# Designing a nanobody against a Hymenobacteraceae nucleotidyl transferase domain protein

The target is a polymerase nucleotidyl transferase domain-containing protein from Hymenobacteraceae.

Target sequence: MVTQQTALVRVRQFLDELQQLGIPLRQAILFGSFARNEQHEYSDIDLALVADGFTGAAFIDMKPFIRAVVKHVDIEPHTFSPEQFTNWNPFVQEIKRTGIVIGAWEPKATDNRAIHM

Starting nanobody, numbered sequentially along the chain: QVQLQESGGGLVQPGGSLRLSCAASGFNFDDFVFSWVRQAPGEGREWVSSIDNENEPTYYADSVKGRFTIARDNVKNTLYLLMDSLKSDDTAVYYCARFKLYGGRLSWGQGTQVTVSS

The two are predicted to dock like this:
Amino acid sequence: MVTQQTALVRVRQFLDELQQLGIPLRQAILFGSFARNEQHEYSDIDLALVADGFTGAAFIDMKPFIRAVVKHVDIEPHTFSPEQFTNWNPFVQEIKRTGIVIGAWEPKATDNRAIHM
Amino acid sequence: QVQLQESGGGLVQPGGSLRLSCAASGFNFDDFVFSWVRQAPGEGREWVSSIDNENEPTYYADSVKGRFTIARDNVKNTLYLLMDSLKSDDTAVYYCARFKLYGGRLSWGQGTQVTVSS
Repeated sequence: MVTQQTALVRVRQFLDELQQLGIPLRQAILFGSFARNEQHEYSDIDLALVADGFTGAAFIDMKPFIRAVVKHVDIEPHTFSPEQFTNWNPFVQEIKRTGIVIGAWEPKATDNRAIHM
Repeated sequence: QVQLQESGGGLVQPGGSLRLSCAASGFNFDDFVFSWVRQAPGEGREWVSSIDNENEPTYYADSVKGRFTIARDNVKNTLYLLMDSLKSDDTAVYYCARFKLYGGRLSWGQGTQVTVSS
């Protein structure tokens, strides 16, 4: 059974793989049923990924890290550019209101090292 | 409309082999990444293997590398898992899954039981 604690472990493993693949992550936020502790059997782990160069179209954005996505069958990535991840978007407002920030990183132009919260 | 139907499971002795098939319909098979995922009783879902649609690269969980082979037949719209050197730890229901590249869940078949026991 996947719990919120198990989901956090799996998300951290997934994010480590994305960093190894060179994805220029800015933020990662767990949201949805696992963030609210309302998950049931077969619930997806909803994960917002903010990165430089993302288009907001997940099927385009995920191709460079598809091998990580297929391994983590429970994780549902939702991709955003930094410009798209703003309070004017009702979906982003909900993610920010209800989500758990898992990681935050500096823009790639200064340093690729992660800043964890 | 999307349909995935697994077959080829059964009872086999340790060290044996099985070939699983997944017949797909209701969508353009060529455009998708496919996975095999397994679930043992009382356990979570465990990724086994995937095959990409572009140049058909294959990926394997460490627990099955060198023993299992994933393949696809884009003419027959069929995904395969060739399993060799089976162990008791491989006992599970095996699901064929079409990987969805938009938000939401993987599309799943109904599964086929693989049992490895002496």

All structures and effects on binding described here are computed predictions, plausible but unmeasured.

## 1. Variant V33I/D52L/G104V/L106R

V33I/D52L/G104V/L106R gives a predicted gain over the starting design and becomes the baseline. The nanobody, which previously could not be placed reliably, now adopts a defined position. In CDR3, R106 lies against target V73 and hydrogen-bonds to the backbone of V73 and I75, while V104 finds no consistent partner. L52 in CDR2 rests on target I66, and I33 in CDR1 grazes target V70. Arginine can donate hydrogen bonds that leucine cannot, and leucine suits a nonpolar neighbour better than aspartate does, although the individual contributions are not separated.

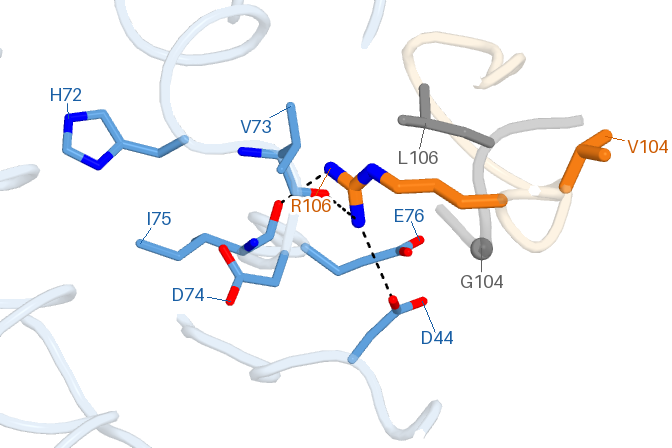
L106R and G104V near target D44 and H72 to E76, with old side chains in gray, new ones in orange and target residues in blue. Here and below, any dashes link polar atoms that lie close in one sampled model; the discussion ignores those that don't recur across predictions.

## 2. Variant Y102D/G103I

The CDR3 pair Y102D/G103I brings a predicted gain and is carried forward. Binder Y102 gives up its packing on target A58 and F59, position 103 loses a slight touch on target E76, and neither new residue holds a contact. Elsewhere, binder I33, L101 and V104 gain packing on target I66, K63 and E76, respectively, while binder Y59 leaves target I66 and binder F99 leaves target V70. The benefit may therefore come from a resettling of the loop.

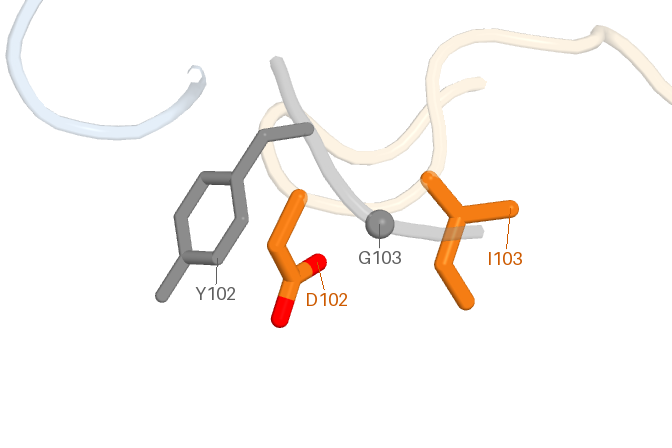
Y102D and G103I, with the old binder superposed on the new pose and no target residue near enough to draw.

## 3. Variant Y59D/R105F

Y59D/R105F causes a large predicted loss and is discarded. In the baseline, Y59 of CDR2 packs against target R67, and R105 of CDR3 forms salt bridges with target D44 and E76. The new aspartate only brushes target K71, and the phenylalanine has no lasting contact. Binder S50 and V104 also lose packing, although binder G42 gains a backbone hydrogen bond with target M1. Removing a positive charge from an acidic patch and removing aromatic packing are both plausible costs.

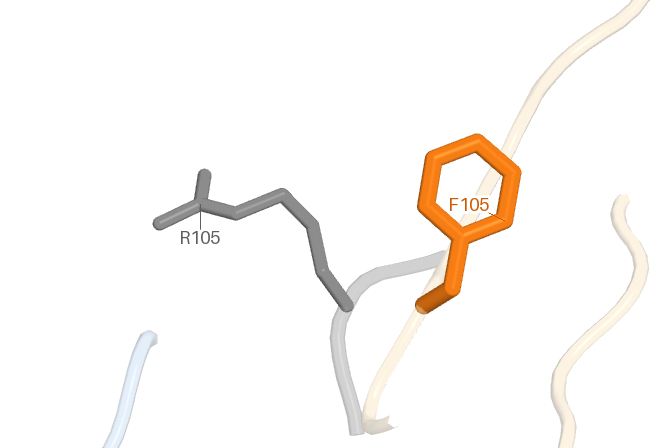
R105F, with the old binder superposed on the new pose and no target residue within drawing range.

## 4. Variant F32L/E56D/F99M/V104S

With F32L/E56D/F99M/V104S, predicted binding is essentially unchanged, and the baseline stands. Binder positions 32 and 56 have no steady contact before or after, and M99 packs on target V69 as phenylalanine does. Serine at 104 trades packing on target M62 and E76 for packing on target P77 and a hydrogen bond to its backbone. Binder L101 meanwhile loses target M62, K63 and I66, so these changes may offset one another.

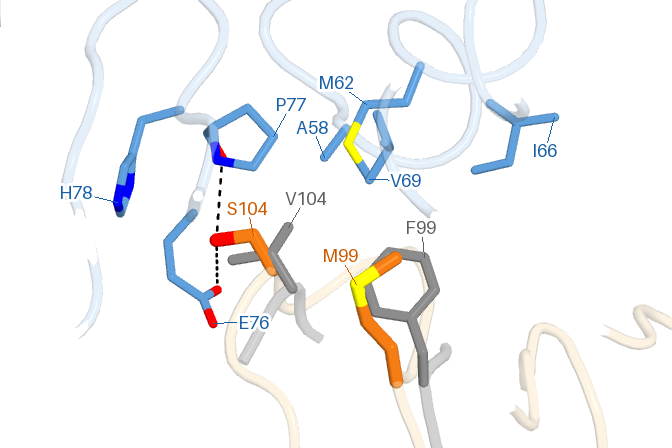
V104S and F99M among target residues including M62, V69, E76 and P77.

## 5. Variant L52F/L101F/R106G

A large predicted loss follows from L52F/L101F/R106G, which is rejected. No reliable complex emerges, so only the baseline contacts can guide interpretation. There, binder L52 meets target I66, and binder L101 lies on the helical residues F59, M62, K63 and I66 of the target. Phenylalanines may crowd these sites, while glycine at 106 removes the side chain that hydrogen-bonds to the backbone of target V69, V73 and I75.

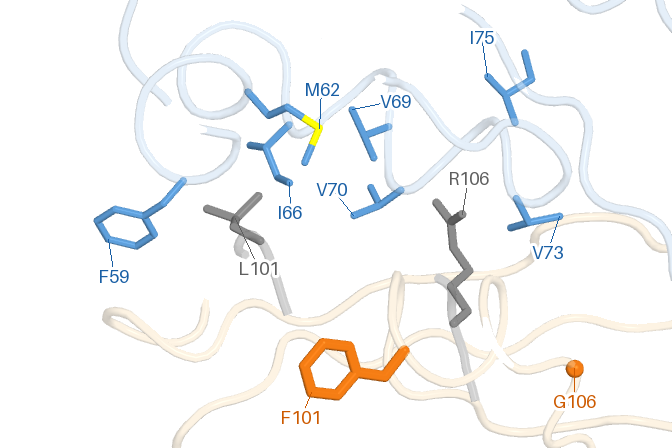
L101F and R106G laid onto the earlier pose, near target F59, M62, I66, V73 and I75.

## 6. Variant F32Y/E54I

F32Y/E54I is about neutral in the prediction and is not retained. Neither position 32 in CDR1 nor position 54 in CDR2 holds a steady target contact with either side chain, which probably explains the tolerance.

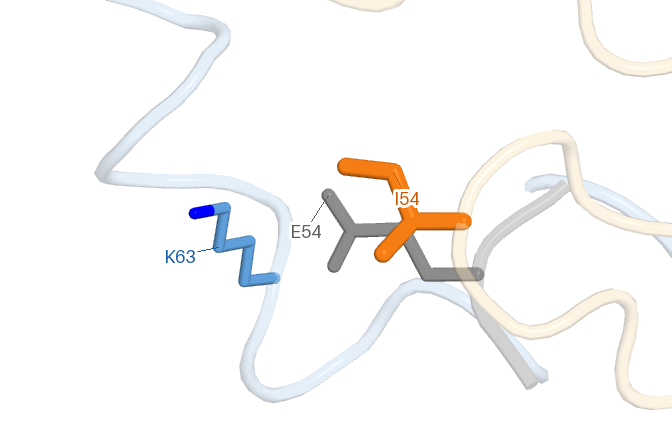
E54I beside target K63.

## 7. Variant S50I/E54K/L101H/R105K

S50I/E54K/L101H/R105K produces a large predicted loss, leaving the baseline in place. The variant has no dependable binding position. Isoleucine may be too bulky where the small binder S50 meets target V70, and histidine at 101 brings polarity to a mostly nonpolar patch. Lysine at 105 keeps the charge but may not reproduce arginine's bridges to target D44 and E76. Binder E54 has no contact to lose, and no single cause can be isolated.

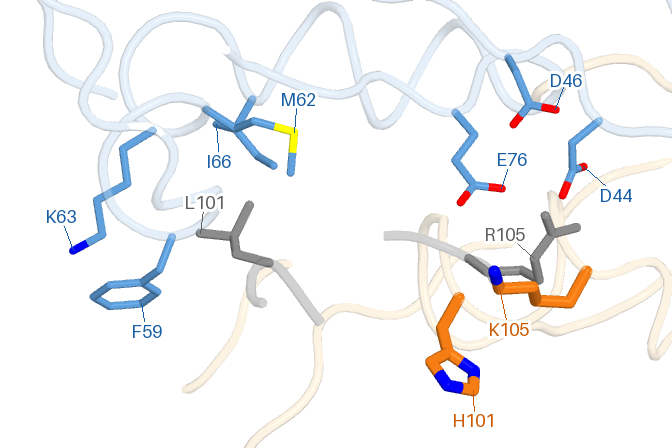
L101H and R105K laid onto the earlier pose, near target D44, F59, M62, I66 and E76.

## 8. Variant Y59E/F99N/L101R/R105K

For Y59E/F99N/L101R/R105K the predicted loss is large, and the variant is dropped. Its placement on the target is uncertain. In the baseline, binder Y59 packs on target R67, binder F99 on target V69, and binder L101 on the patch around target M62. Charged or polar replacements probably suit this packing poorly, and lysine at 105 may again disturb the salt bridges.

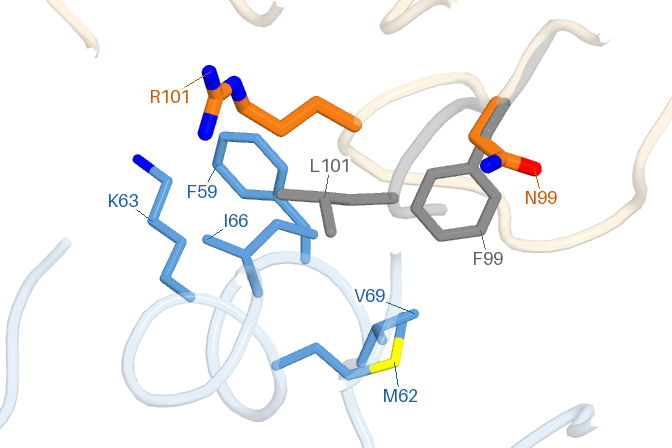
L101R and F99N laid onto the earlier pose, with target F59, M62, K63, I66 and V69.

## 9. Variant R106F

R106F alone incurs a large predicted loss and is not kept. The nanobody no longer docks convincingly. Phenylalanine could in principle preserve packing on target V73, but its ring cannot donate arginine's hydrogen bonds to the backbone of target V69, V73 and I75. This isolated substitution suggests that polar bonding around the end of the target helix anchors the complex.

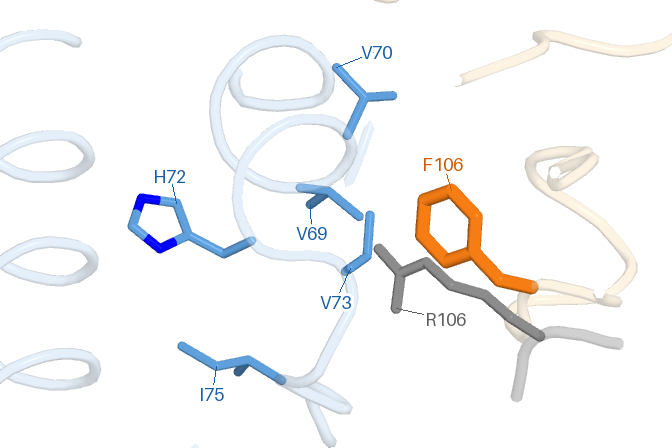
R106F with target V69, V70, H72, V73 and I75.

## 10. Variant L101Y/V104W/R105N

The CDR3 substitutions L101Y/V104W/R105N lead to a large predicted loss and are set aside. Tyrosine at 101 keeps target F59, K63 and I66 but loses M62. Tryptophan at 104 only skims target E76, whereas valine packs on both E76 and M62. Asparagine at 105 forfeits the salt bridges, and binder R106 loses its hydrogen bond to target V69. Added bulk and lost charge may together loosen the loop.

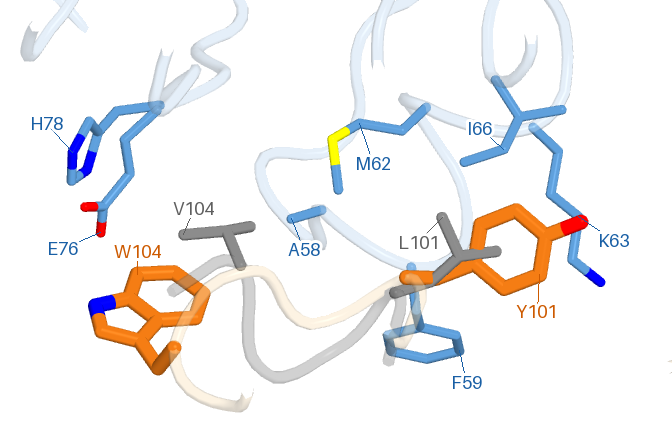
L101Y and V104W with target residues including F59, M62, K63, I66 and E76.

## 11. Variant D30G/N53T/K100N

D30G/N53T/K100N yields a predicted gain and becomes the baseline. None of these positions, one in each CDR, steadily contacts the target before or after. However, binder Y59 gains target I66, binder V104 gains target H78, and the backbone of binder R106 hydrogen-bonds to target E76. Binder L101 releases target K63 and I66. The effect appears indirect, perhaps through loop shape, and the contacts do not identify its source.

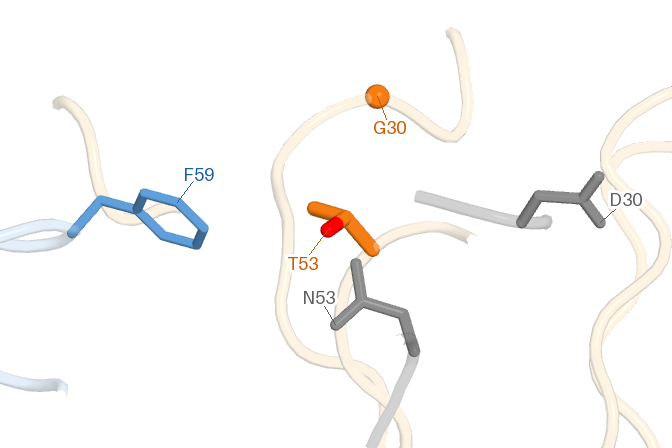
N53T and D30G with target F59.

## 12. Variant F99L

F99L results in a predicted loss, so phenylalanine stays. This CDR3 ring packs on target V69, whereas leucine only grazes target I66 and V69. The contacts just gained by binder Y59, V104 and R106 disappear, although V104 picks up target M62. Since methionine preserves the V69 packing in variant 4, reach may matter more here than aromaticity.

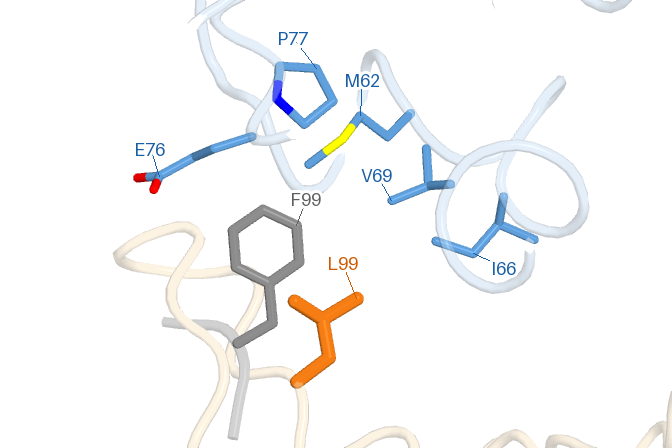
F99L with target M62, I66, V69, E76 and P77.

## 13. Variant F32L/E56D/N100D

The prediction for F32L/E56D/N100D is a loss, and the baseline holds. These binder positions lack steady contacts in both designs, and the only change is that binder V104 leaves target P77. F32L/E56D also occurs in the neutral variant 4, which casts suspicion on N100D, perhaps because it adds negative charge to a loop facing acidic target residues. The backgrounds differ, so this remains tentative.

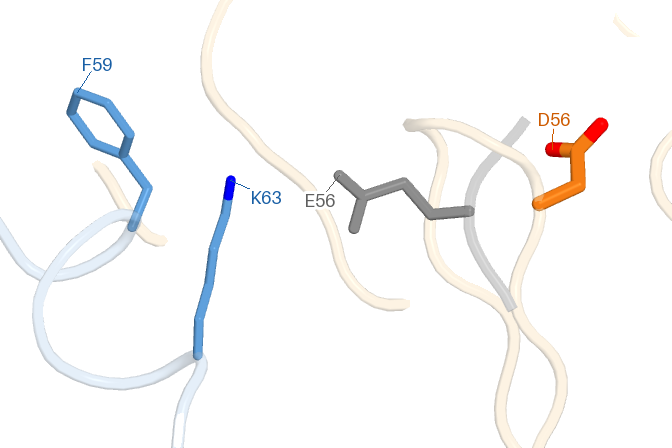
E56D with target F59 and K63.

## 14. Variant I33D/E56Y/F99N/R106K

I33D/E56Y/F99N/R106K shows a large predicted loss and is discarded. The complex is no longer well defined. Binder I33 and F99, which pack on target I66 and V69 respectively, both become polar, while binder E56 has no contact to give up. Lysine at 106 retains the charge but lacks the branched, planar group that probably lets arginine span the target backbone. Several of these changes could contribute.

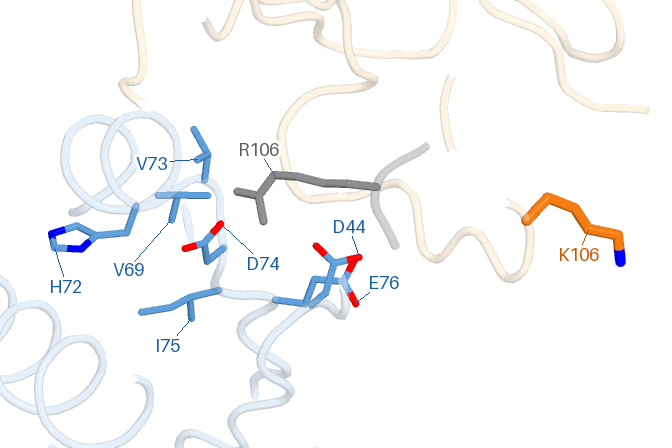
R106K laid onto the earlier pose, near target D44, V69 and H72 to E76.

## 15. Variant V104A

V104A gives a predicted loss and is not adopted. Valine lies across the target strand at E76, P77 and H78, whereas alanine meets target M62 instead. New interactions appear: a salt bridge from binder R45 to target D44, and hydrogen bonds from binder L101 and R106 to the backbone of target F59 and H72, respectively. Yet binder W47 loses target V70, and binder L52 and Y59 lose target I66. The added polar contacts apparently do not repay the lost hydrophobic packing.

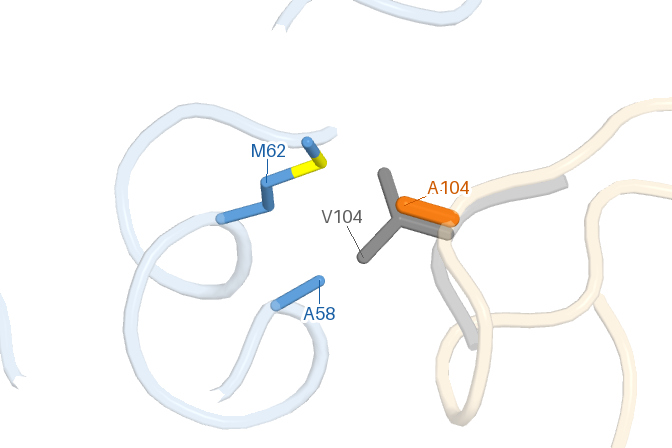
V104A with target A58 and M62, the old binder superposed on the new pose.

## 16. Variant L101Y/R106E

L101Y/R106E carries a large predicted loss and is rejected. No trustworthy binding position remains. Glutamate at 106 cannot donate arginine's hydrogen bonds and may be repelled by target E76. Tyrosine at 101 could also disturb packing on target F59, although variant 9 suggests that losing the arginine would suffice.

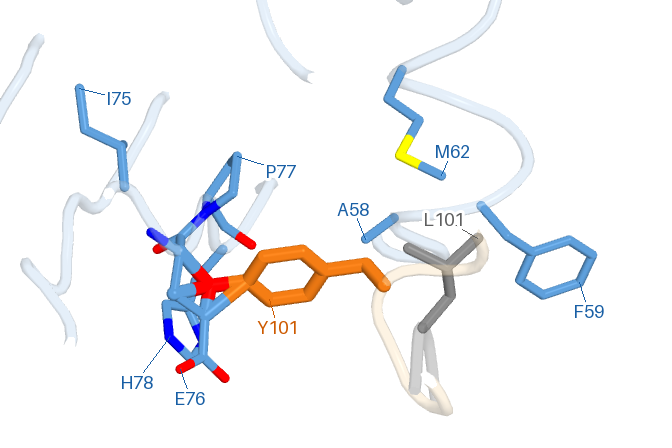
L101Y with target A58, F59, M62 and I75 to H78.

## 17. Variant D31P

D31P produces a predicted gain and joins the baseline. Aspartate at this CDR1 position has no stable partner, whereas proline packs on target F59. Binder V104 loses target P77. Proline's nonpolar ring suits an aromatic neighbour, and its restricted backbone may also steady the loop.

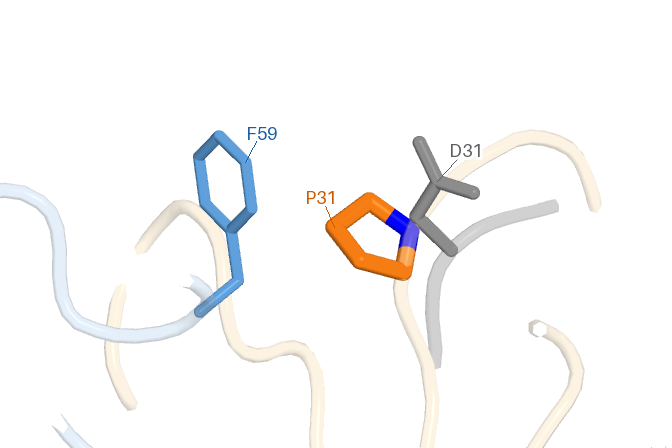
D31P beside target F59.

## 18. Variant F32L/F99L

A predicted loss accompanies F32L/F99L, and neither substitution is kept. In this baseline, binder F99 reaches target M62, V69, E76 and P77, but leucine retains only a faint touch on V69. Binder position 32 still has no steady contact. Together with variant 12, this points to poorer filling at 99 as the likely cause.

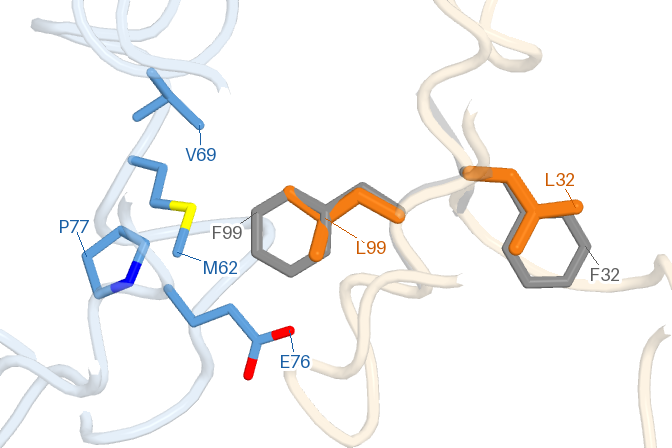
F99L and F32L with target M62, V69, E76 and P77.

## The final design and what the target favors

Variant 17 is the best design overall, with a confidently modelled interface and a large predicted gain over the start. It carries D30G/D31P/V33I/D52L/N53T/K100N/Y102D/G103I/G104V/L106R.

Final sequence: QVQLQESGGGLVQPGGSLRLSCAASGFNFGPFIFSWVRQAPGEGREWVSSILTENEPTYYADSVKGRFTIARDNVKNTLYLLMDSLKSDDTAVYYCARFNLDIVRRSWGQGTQVTVSS

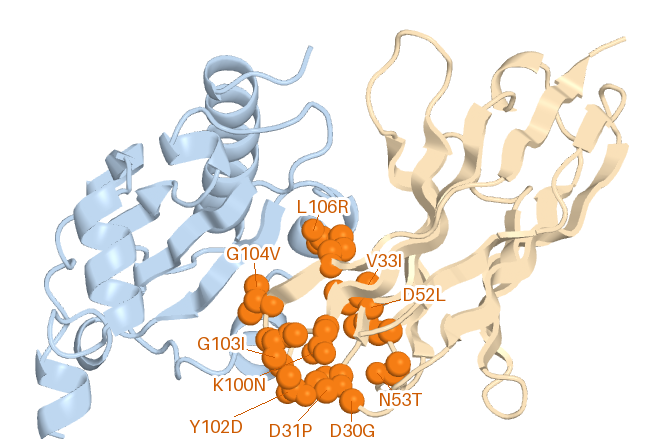
The final complex, with the target in pale blue, the binder in pale orange and side chains that differ from the start as orange spheres.

The predictions favor arginine at binder position 106, where it hydrogen-bonds to the backbone of target V73 and I75. They also favor a long hydrophobic side chain at 99, such as phenylalanine, between the target's helical surface and its strand. Valine suits position 104, against target E76 and H78, although serine is tolerated in one combination, and proline suits position 31, against target F59.

Mostly nonpolar packing covers the helical surface. Binder L101 meets target F59 and M62, binder L52 meets target I66, and binder I33, S50 and Y59 surround target V70. Framework residues V37, W47 and W108 enclose target V73, while framework Q39 and R45 engage target Y42. Binder E54 forms a salt bridge with target K63, though it is replaceable in an earlier baseline.

Above all, the predictions disfavor replacing binder R106, followed by shortening F99 to leucine or V104 to alanine. Aromatic or polar residues at 101, acidic residues at 59 and replacements of binder R105 appear only in combinations with large predicted losses. They are best avoided, although their individual costs are unresolved and R105 holds no steady contact in the final model.